The target is a bacterial DUF4279 domain-containing protein.

Target sequence: MRPVPATTTFLNLDLEIRSPHQLSGLVRALAPGAFALHEEPHFACLELSSWPTCVEPALMDFVGLIHALPEGARAAWDGCTQRRFDIGIQAGPEPASCVFKVPDVVVRQLASVGAELAFTVYAPEVTAR

Starting antibody Fv, with heavy and light chains each numbered sequentially: VH: QVQLQESGPGLVKPSETLSLTCTVSGFSVSGADLHWVRQAPGKGLEWLGVITRSGDTTYNTPFTSRLTISVDTSKNQFSLKLSSVTAADTAVYYCARDYVHQLDHWGQGTLVTVSS VL: EIVLTQSPDFQSVTPKEKVTITCRASQSDSMVLHWYQQKPDQSPKLLIKHASRLMSGIPSRFSGSGSGTDFTLTINSLEAEDAATYYCQQAFSYPWTFGQGTKLEIK

Here is the predicted structure of the unmutated complex.
Amino acid sequence: MRPVPATTTFLNLDLEIRSPHQLSGLVRALAPGAFALHEEPHFACLELSSWPTCVEPALMDFVGLIHALPEGARAAWDGCTQRRFDIGIQAGPEPASCVFKVPDVVVRQLASVGAELAFTVYAPEVTAR
Amino acid sequence: QVQLQESGPGLVKPSETLSLTCTVSGFSVSGADLHWVRQAPGKGLEWLGVITRSGDTTYNTPFTSRLTISVDTSKNQFSLKLSSVTAADTAVYYCARDYVHQLDHWGQGTLVTVSS
Amino acid sequence: EIVLTQSPDFQSVTPKEKVTITCRASQSDSMVLHWYQQKPDQSPKLLIKHASRLMSGIPSRFSGSGSGTDFTLTINSLEAEDAATYYCQQAFSYPWTFGQGTKLEIK
């Protein structure tokens, strides 16, 4: 018997970046705090190496990595055409509603690095026969 | 329940186009990245390509001129067309869902034989 | 393109023994390596994501480790139901690639 999540759950926080310029230097500069899940010359998807379980600390930790970038890598970040944090959520049948909070201080921090916020919500799974 | 099921002709003549459809249930084709993988009899797995939820496609290098992956959202299906087939294209073809950056659900696979 | 080389290609194993399968990547850079199990006449099943993270419902006798170029799948105390072919797979960059596979059989 396989356990099935019964409750709406935070899955992950992805950083998606696109640039007309090569991203390898920026991706390397975000290590070891973040690692690339996928990397192409002009697109990368990264997650925190800490494997966070909560939305708010995850966003703050990632923004902190960006603020800590050396000058050249920060310029590469600023030159991206897409800077998106994507919050992944698996919806469950319970609870009837679930709140994932992004406080005003976090919203200001996202704006300070020019990043947008997105939510990917996966519909509840139907039990296999 | 997330399910994927491949369908299409099991026999295709050389030089013709192999055409398969993956019908999905338990999720929307527009809500996931969708992949095709094949496996020649007795051999390993070979990634063919992906169509993302935004409609972008990427194909494995040997197939860039012959492969098309497309989505039909009204039927909740996505499809594969591989043109100019040869006996080397004989394989079991799998469709698979990319969920949270991994192929977590696969179809049962369908054998396509390329033969005169 | 990242080539993944598994070792061994084949192994015949006594139940209850420890099994180690290795996967070597031609390029280093990431923990983005997944392990799949494929039983005869079945589609592949995801066992381990990101080198070491066990999927829900997979027995704890399975574990993974490694980073960079060298990755290991370990089965501590093999069960008869573990007879299968095992594949490593990288999703770090296109094209996605699989190792050639390691077939485990029960003695």

All structures and binding effects described here are computed predictions, and none is a laboratory measurement.

## Design 1: heavy Y99I, light S93N

In the starting antibody, heavy Tyr99 hydrogen bonds to target Gln90 and rests against target Tyr122, while light Ser93 only grazes target His38, Glu39 and Glu40. With both replaced, computed binding drops sharply, so the start remains the current lead. No reliable bound structure emerges. Isoleucine has neither tyrosine's ring nor its hydroxyl, a plausible cause, though S93N may contribute.

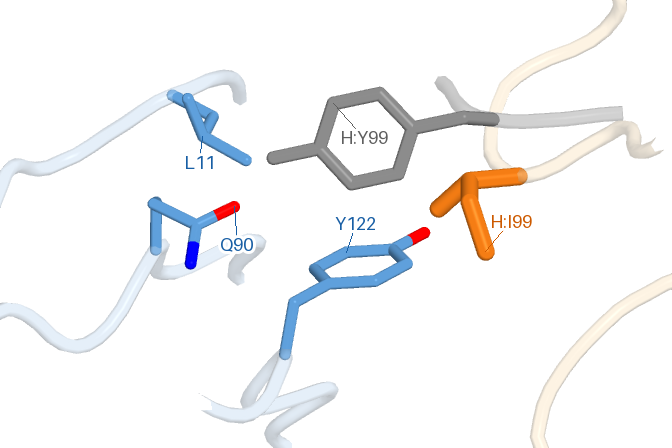
Heavy Y99I laid onto the starting pose, with the old side chain gray, the new one orange, and target Leu11, Gln90 and Tyr122 blue. In every panel, a dashed line is a polar contact in that particular model; the description keeps to bonds found in a majority of the models.

## Design 2: heavy V100P, light M31Q and S93N

Heavy Val100 sits against target Tyr122, light Met31 meets target Phe35, and light Ser93 is peripheral. This design ranks far lower and is dropped. Its binding geometry is uncertain, but proline could distort CDR-H3, the third heavy-chain binding loop, and polar glutamine may suit a phenyl ring less well than methionine does.

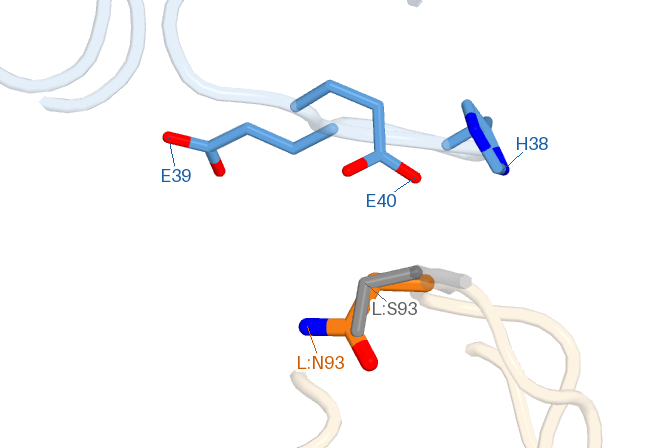
Light S93N beside target His38, Glu39 and Glu40.

## Design 3: light M31I, R53I and Y94K

Light Met31 contacts target Phe35, and light Arg53 lies against target Trp51. Light Tyr94 touches target His38 and Glu40, with a backbone hydrogen bond to the latter. The substitutions are predicted to destabilize the complex greatly, and none is kept. The new contacts are unclear, though reshaping side chains at three target rings probably costs too much packing.

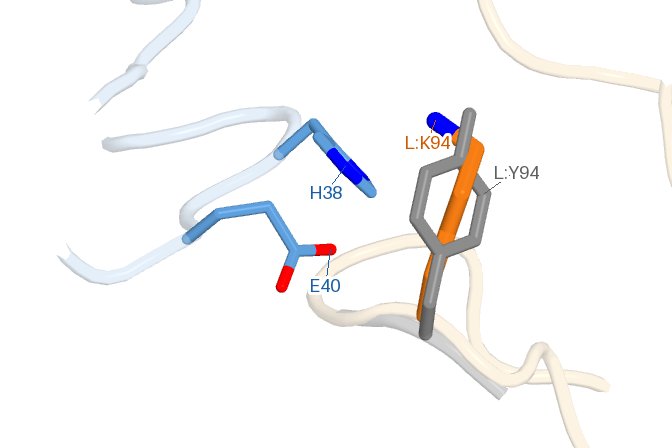
Light Y94K laid onto the starting pose, near target His38 and Glu40.

## Design 4: light S30M and A91L

Light Ser30, in CDR-L1, has no consistent target partner. Light Ala91, in CDR-L3, hydrogen bonds through its backbone to target His38. Computed binding goes up, and this becomes the current lead.

Light Leu91 keeps the backbone bond, light Met30 finds no lasting contact, and light Val32 loses its packing against target Leu37. These contacts do not explain the gain.

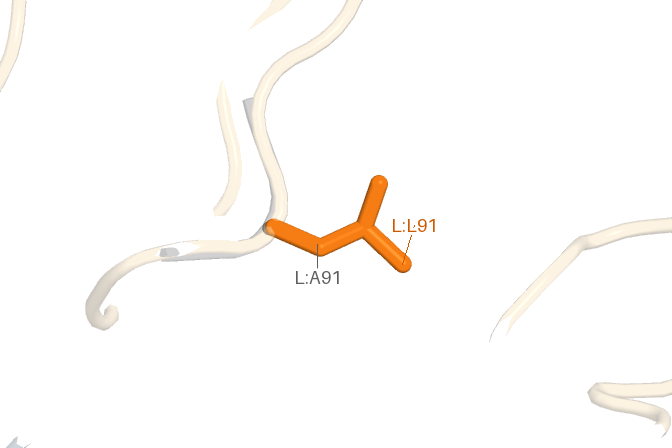
Light A91L, with no target residue close enough to draw.

## Design 5: heavy A32Y, Y99I and V100P

Heavy Ala32 makes no regular contact, whereas heavy Tyr99 and Val100 both meet target Tyr122, and the former bonds to target Gln90. The variant is expected to be a much weaker binder, so design 4 stays. It cannot be placed on the target with confidence. Both CDR-H3 substitutions appeared in earlier losses, which casts suspicion on them without isolating either.

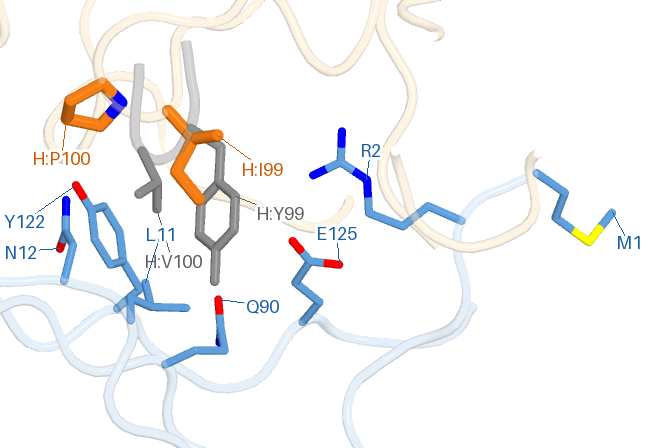
Heavy Y99I and V100P among target residues including Leu11, Gln90 and Tyr122.

## Design 6: heavy Y99Q and V100H

Here the same pair beside target Tyr122 becomes more polar. Computed binding falls steeply, leaving the current lead in place and no dependable structure to inspect. Glutamine and histidine can both form hydrogen bonds, but they likely fail to reproduce the shape and nonpolar surface of the original pair.

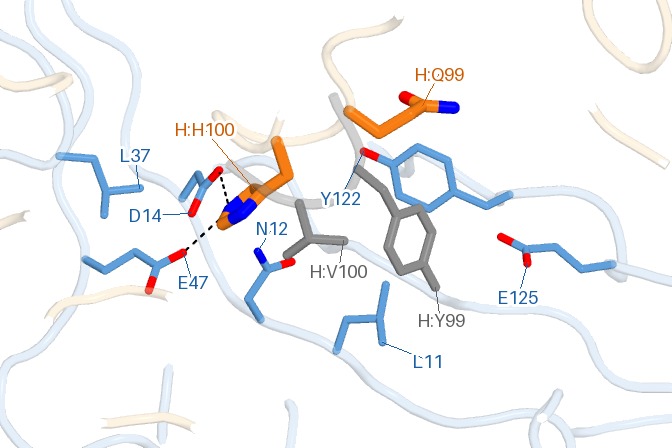
Heavy Y99Q and V100H near target Leu11, Asn12, Asp14 and Tyr122.

## Design 7: heavy A32S, light F92K

Heavy Ala32 has no steady partner. Light Phe92 leans on target Glu39 and makes backbone hydrogen bonds with it and target His38. Computed binding is essentially unchanged, and neither substitution is carried forward.

Light Lys92 preserves both bonds and adds a salt bridge to target Glu39. Heavy Ser32 stays uninvolved, while heavy Gln1 now touches target Met1. The charge pairing may simply offset the lost aromatic packing.

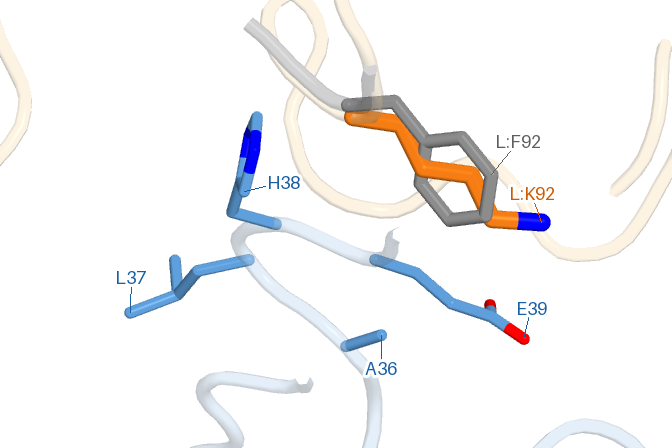
Light F92K alongside target Ala36, Leu37, His38 and Glu39.

## Design 8: heavy V100T, light R53K

Both substitutions are conservative: threonine mimics the shape of heavy Val100 at target Tyr122, and lysine keeps the charge of light Arg53 at target Trp51. The design ranks far below the current lead and is set aside. With no trustworthy pose, the reasons are tentative. Threonine brings a hydroxyl into a nonpolar contact, and lysine lacks arginine's flat end group for lying against a ring.

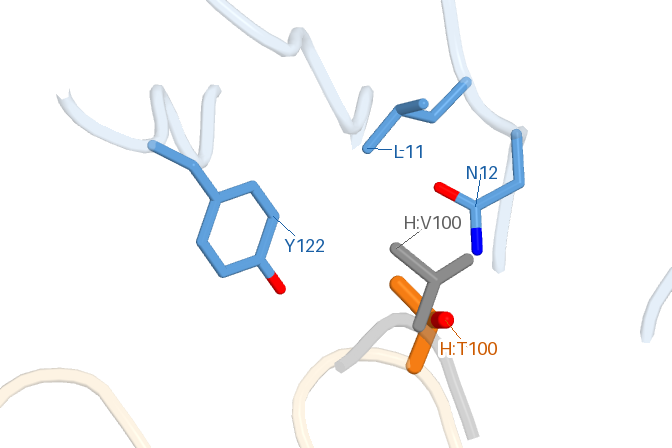
Heavy V100T with target Leu11, Asn12 and Tyr122.

## Design 9: light M31N, F92K and S93D

Light Met31 touches target Phe35, light Phe92 bonds to target His38 and Glu39, and light Ser93 skims the same stretch. A large destabilization is predicted, with no settled binding mode, and the design is discarded. Since F92K was tolerated in design 7, likelier causes are lost methionine packing or an aspartate placed near target Glu39 and Glu40.

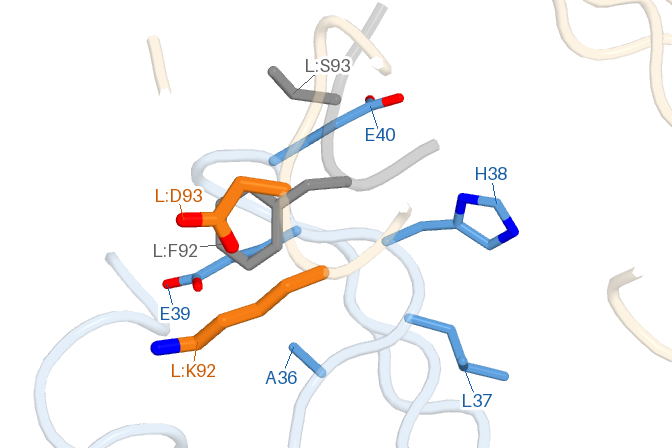
Light F92K and S93D along target Ala36 through Glu40.

## Design 10: heavy H101Y, light V32W and F92V

Heavy His101 hydrogen bonds to target Asp14 and nestles against target Leu37. In the current lead, light Val32 contacts target Phe35, and light Phe92 engages target His38 and Glu39. Computed binding goes down heavily, so nothing is retained. The geometry is unresolved, but the bulkier tyrosine and tryptophan may crowd a site that fits smaller residues.

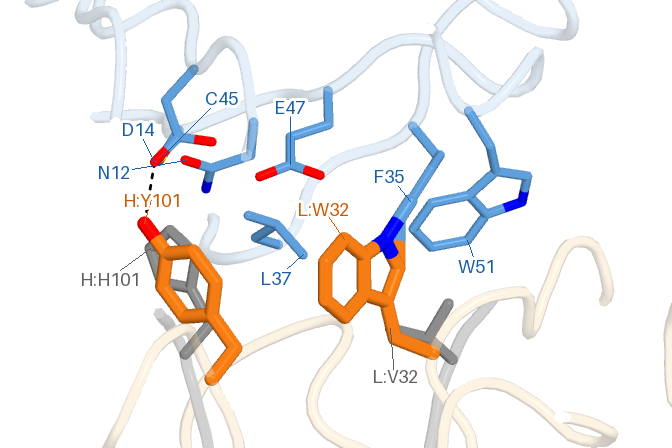
Heavy H101Y and light V32W near target Asp14, Phe35, Leu37 and Glu47.

## Design 11: heavy Y99L and H101M, light S56W

Heavy Tyr99 and His101 hydrogen bond to target Gln90 and Asp14, respectively, while light Ser56 just brushes target Arg2. A much weaker binder is expected, and design 4 holds. No convincing complex is modelled. Leucine and methionine cannot replace those hydrogen bonds, suggesting that hydrophobic bulk alone is insufficient, although the added tryptophan could also matter.

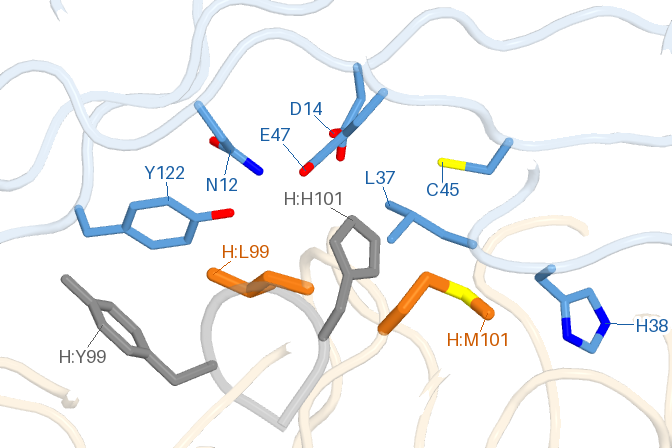
Heavy Y99L and H101M near target Asp14, Leu37, Glu47 and Tyr122.

## Design 12: heavy G31N, light R53Y

Heavy Gly31 makes glancing contact with target Tyr122, and light Arg53 rests on target Trp51. The pair ranks much lower and is not adopted. There are no reliable contacts to explain why. Tyrosine might fit poorly against the tryptophan, or the heavy loop might need glycine's flexibility.

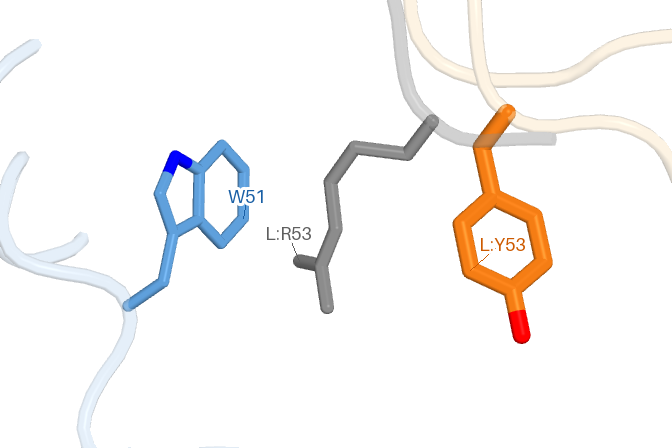
Light R53Y next to target Trp51.

## Design 13: heavy R53W and D104R

Heavy Arg53, in CDR-H2, lightly touches target Thr120 and Tyr122. Heavy Asp104 lies near target Glu125, another negative charge. These changes are predicted to destabilize the complex severely, and both are dropped.

Reversing the charge looks attractive on paper, but heavy Arg97 already pairs with target Glu125. A second arginine could disturb that arrangement, or tryptophan could be too large. The pose is too uncertain to tell.

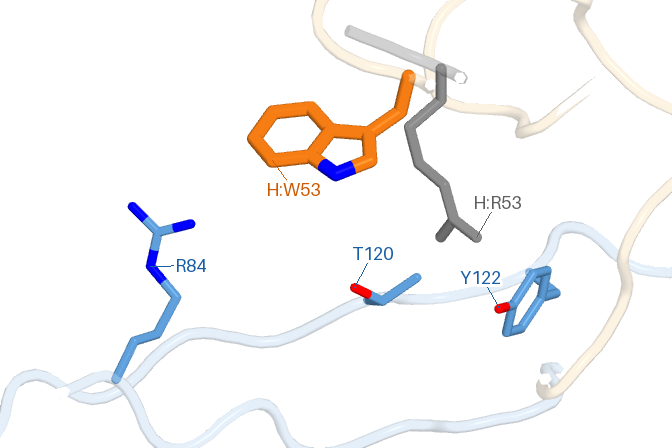
Heavy R53W with target Arg84, Thr120 and Tyr122.

## Design 14: heavy D98Y, light R53Q

Heavy Asp98 sits in CDR-H3 without a persistent target contact, while light Arg53 lies on target Trp51. This variant is expected to be a stronger binder and replaces design 4 as the current lead.

Heavy Tyr98 likewise has no steady partner, and light Gln53 only grazes the tryptophan. Elsewhere, heavy His101 gains a hydrogen bond to target Glu47, and light Val32 and His50 settle against target Leu37. The benefit may therefore be indirect, perhaps through loop shape, though neither substitution is tested alone.

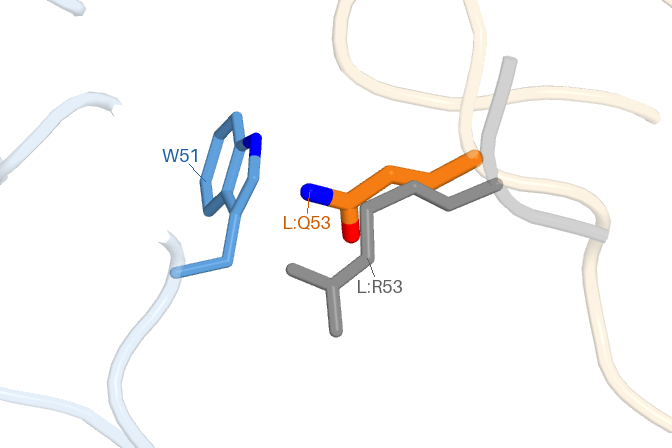
Light R53Q beside target Trp51.

## Design 15: heavy Y99F, light M30S and Q53R

Heavy Tyr99, the partner of target Gln90 and Tyr122, loses its hydroxyl. Light Met30, without steady contacts, and light Gln53, at the edge of target Trp51, revert to their starting residues. Computed binding goes far down, and design 14 stays.

Heavy Phe99 still meets target Tyr122 but cannot bond to target Gln90. Light Arg53 regains its packing, light Ser30 brushes target Ala36, and heavy His101 and light His50 add contacts with target Asn12 and Phe35, respectively. Given those gains, the missing hydrogen bond is the leading suspect.

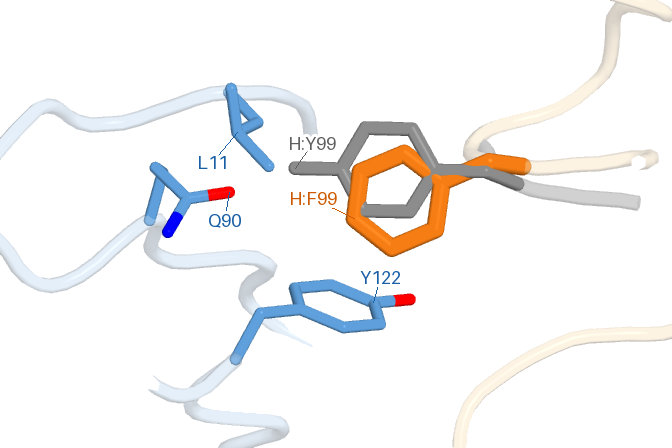
Heavy Y99F with target Leu11, Gln90 and Tyr122.

## Design 16: heavy Y99F, light M30S

The hydroxyl that reaches target Gln90 is again removed and the unengaged light Met30 replaced, but light Gln53 remains. The design ranks far lower than the current lead, lacks a credible pose and is rejected. Q53R is thus unnecessary for the loss, which again fits a need for the hydroxyl, though M30S is not excluded.

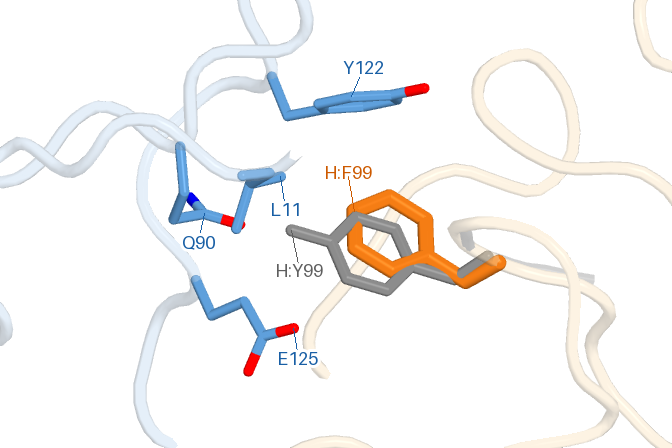
Heavy Y99F amid target Leu11, Gln90, Tyr122 and Glu125.

## Design 17: light D29V, M30S and Q53R

Light Asp29 forms a salt bridge with target Arg28, light Met30 has no stable partner, and light Gln53 scarcely reaches target Trp51. Together, the substitutions are predicted to stabilize the complex, making this the current lead.

The antibody shifts on the target. Light Val29 has no steady contact, light Ser30 hydrogen bonds to the backbone of target Ala36, and light Arg53 lies against the tryptophan again. Heavy Gly26 and His101 gain hydrogen bonds to target Val126 and Asn12, respectively, and heavy Val100 meets target Leu11. Meanwhile, light Leu91, Phe92 and Tyr94 give up some contacts with target His38 and Glu39.

Releasing the salt bridge may permit a better overall fit. Both reversions also appeared in design 15, which further implicates Y99F in that loss.

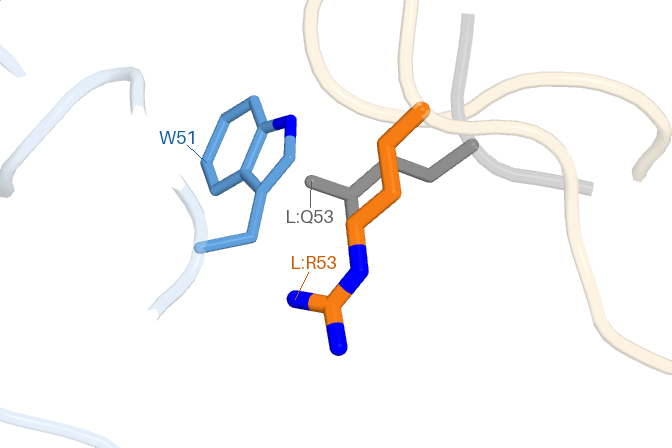
Light Q53R against target Trp51.

## What the predictions favor

Design 17 is the best overall and ranks far higher than the start. Its net substitutions are heavy D98Y, light D29V and light A91L.

Its sequence: VH: QVQLQESGPGLVKPSETLSLTCTVSGFSVSGADLHWVRQAPGKGLEWLGVITRSGDTTYNTPFTSRLTISVDTSKNQFSLKLSSVTAADTAVYYCARYYVHQLDHWGQGTLVTVSS VL: EIVLTQSPDFQSVTPKEKVTITCRASQSVSMVLHWYQQKPDQSPKLLIKHASRLMSGIPSRFSGSGSGTDFTLTINSLEAEDAATYYCQQLFSYPWTFGQGTKLEIK

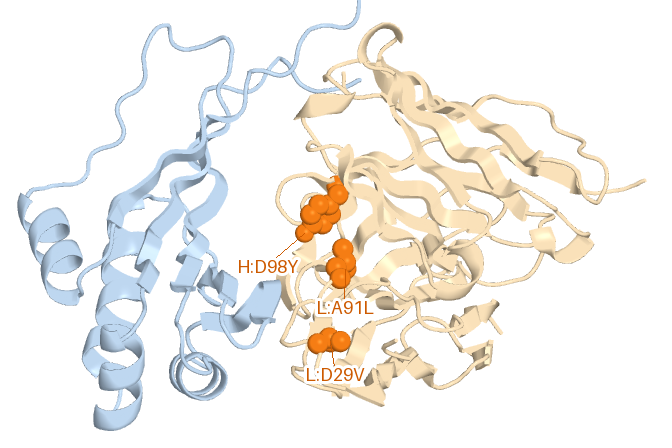
The whole final complex, with the target pale blue, the binder pale orange and side chains that differ from the start as orange spheres.

On the heavy chain, the predictions favor a CDR-H3 that combines packing with precise polar contacts. Arg97 supplies a positive charge for target Glu125, Tyr99 offers a ring to target Tyr122 and a hydroxyl to target Gln90, and small, nonpolar Val100 meets target Leu11. Heavy His101 hydrogen bonds to target Asn12, Asp14 and Glu47.

On the light chain, they favor nonpolar or ring-bearing side chains at Met31, Val32, His50 and Phe92 over target Phe35 through Glu39, although lysine is tolerated at light position 92 in an earlier pose. The best design also has a small hydrogen-bonding residue, Ser30, at target Ala36 and Arg53 at target Trp51, with methionine and glutamine workable there in another background.

The gains come in combinations that change residues bordering the main side-chain contacts, probably adjusting how the loops sit. The predictions disfavor designs that replace heavy Tyr99, Val100 or His101, or light Met31. Every combination that does so ranks far lower, even when the replacement is as similar as phenylalanine is to tyrosine.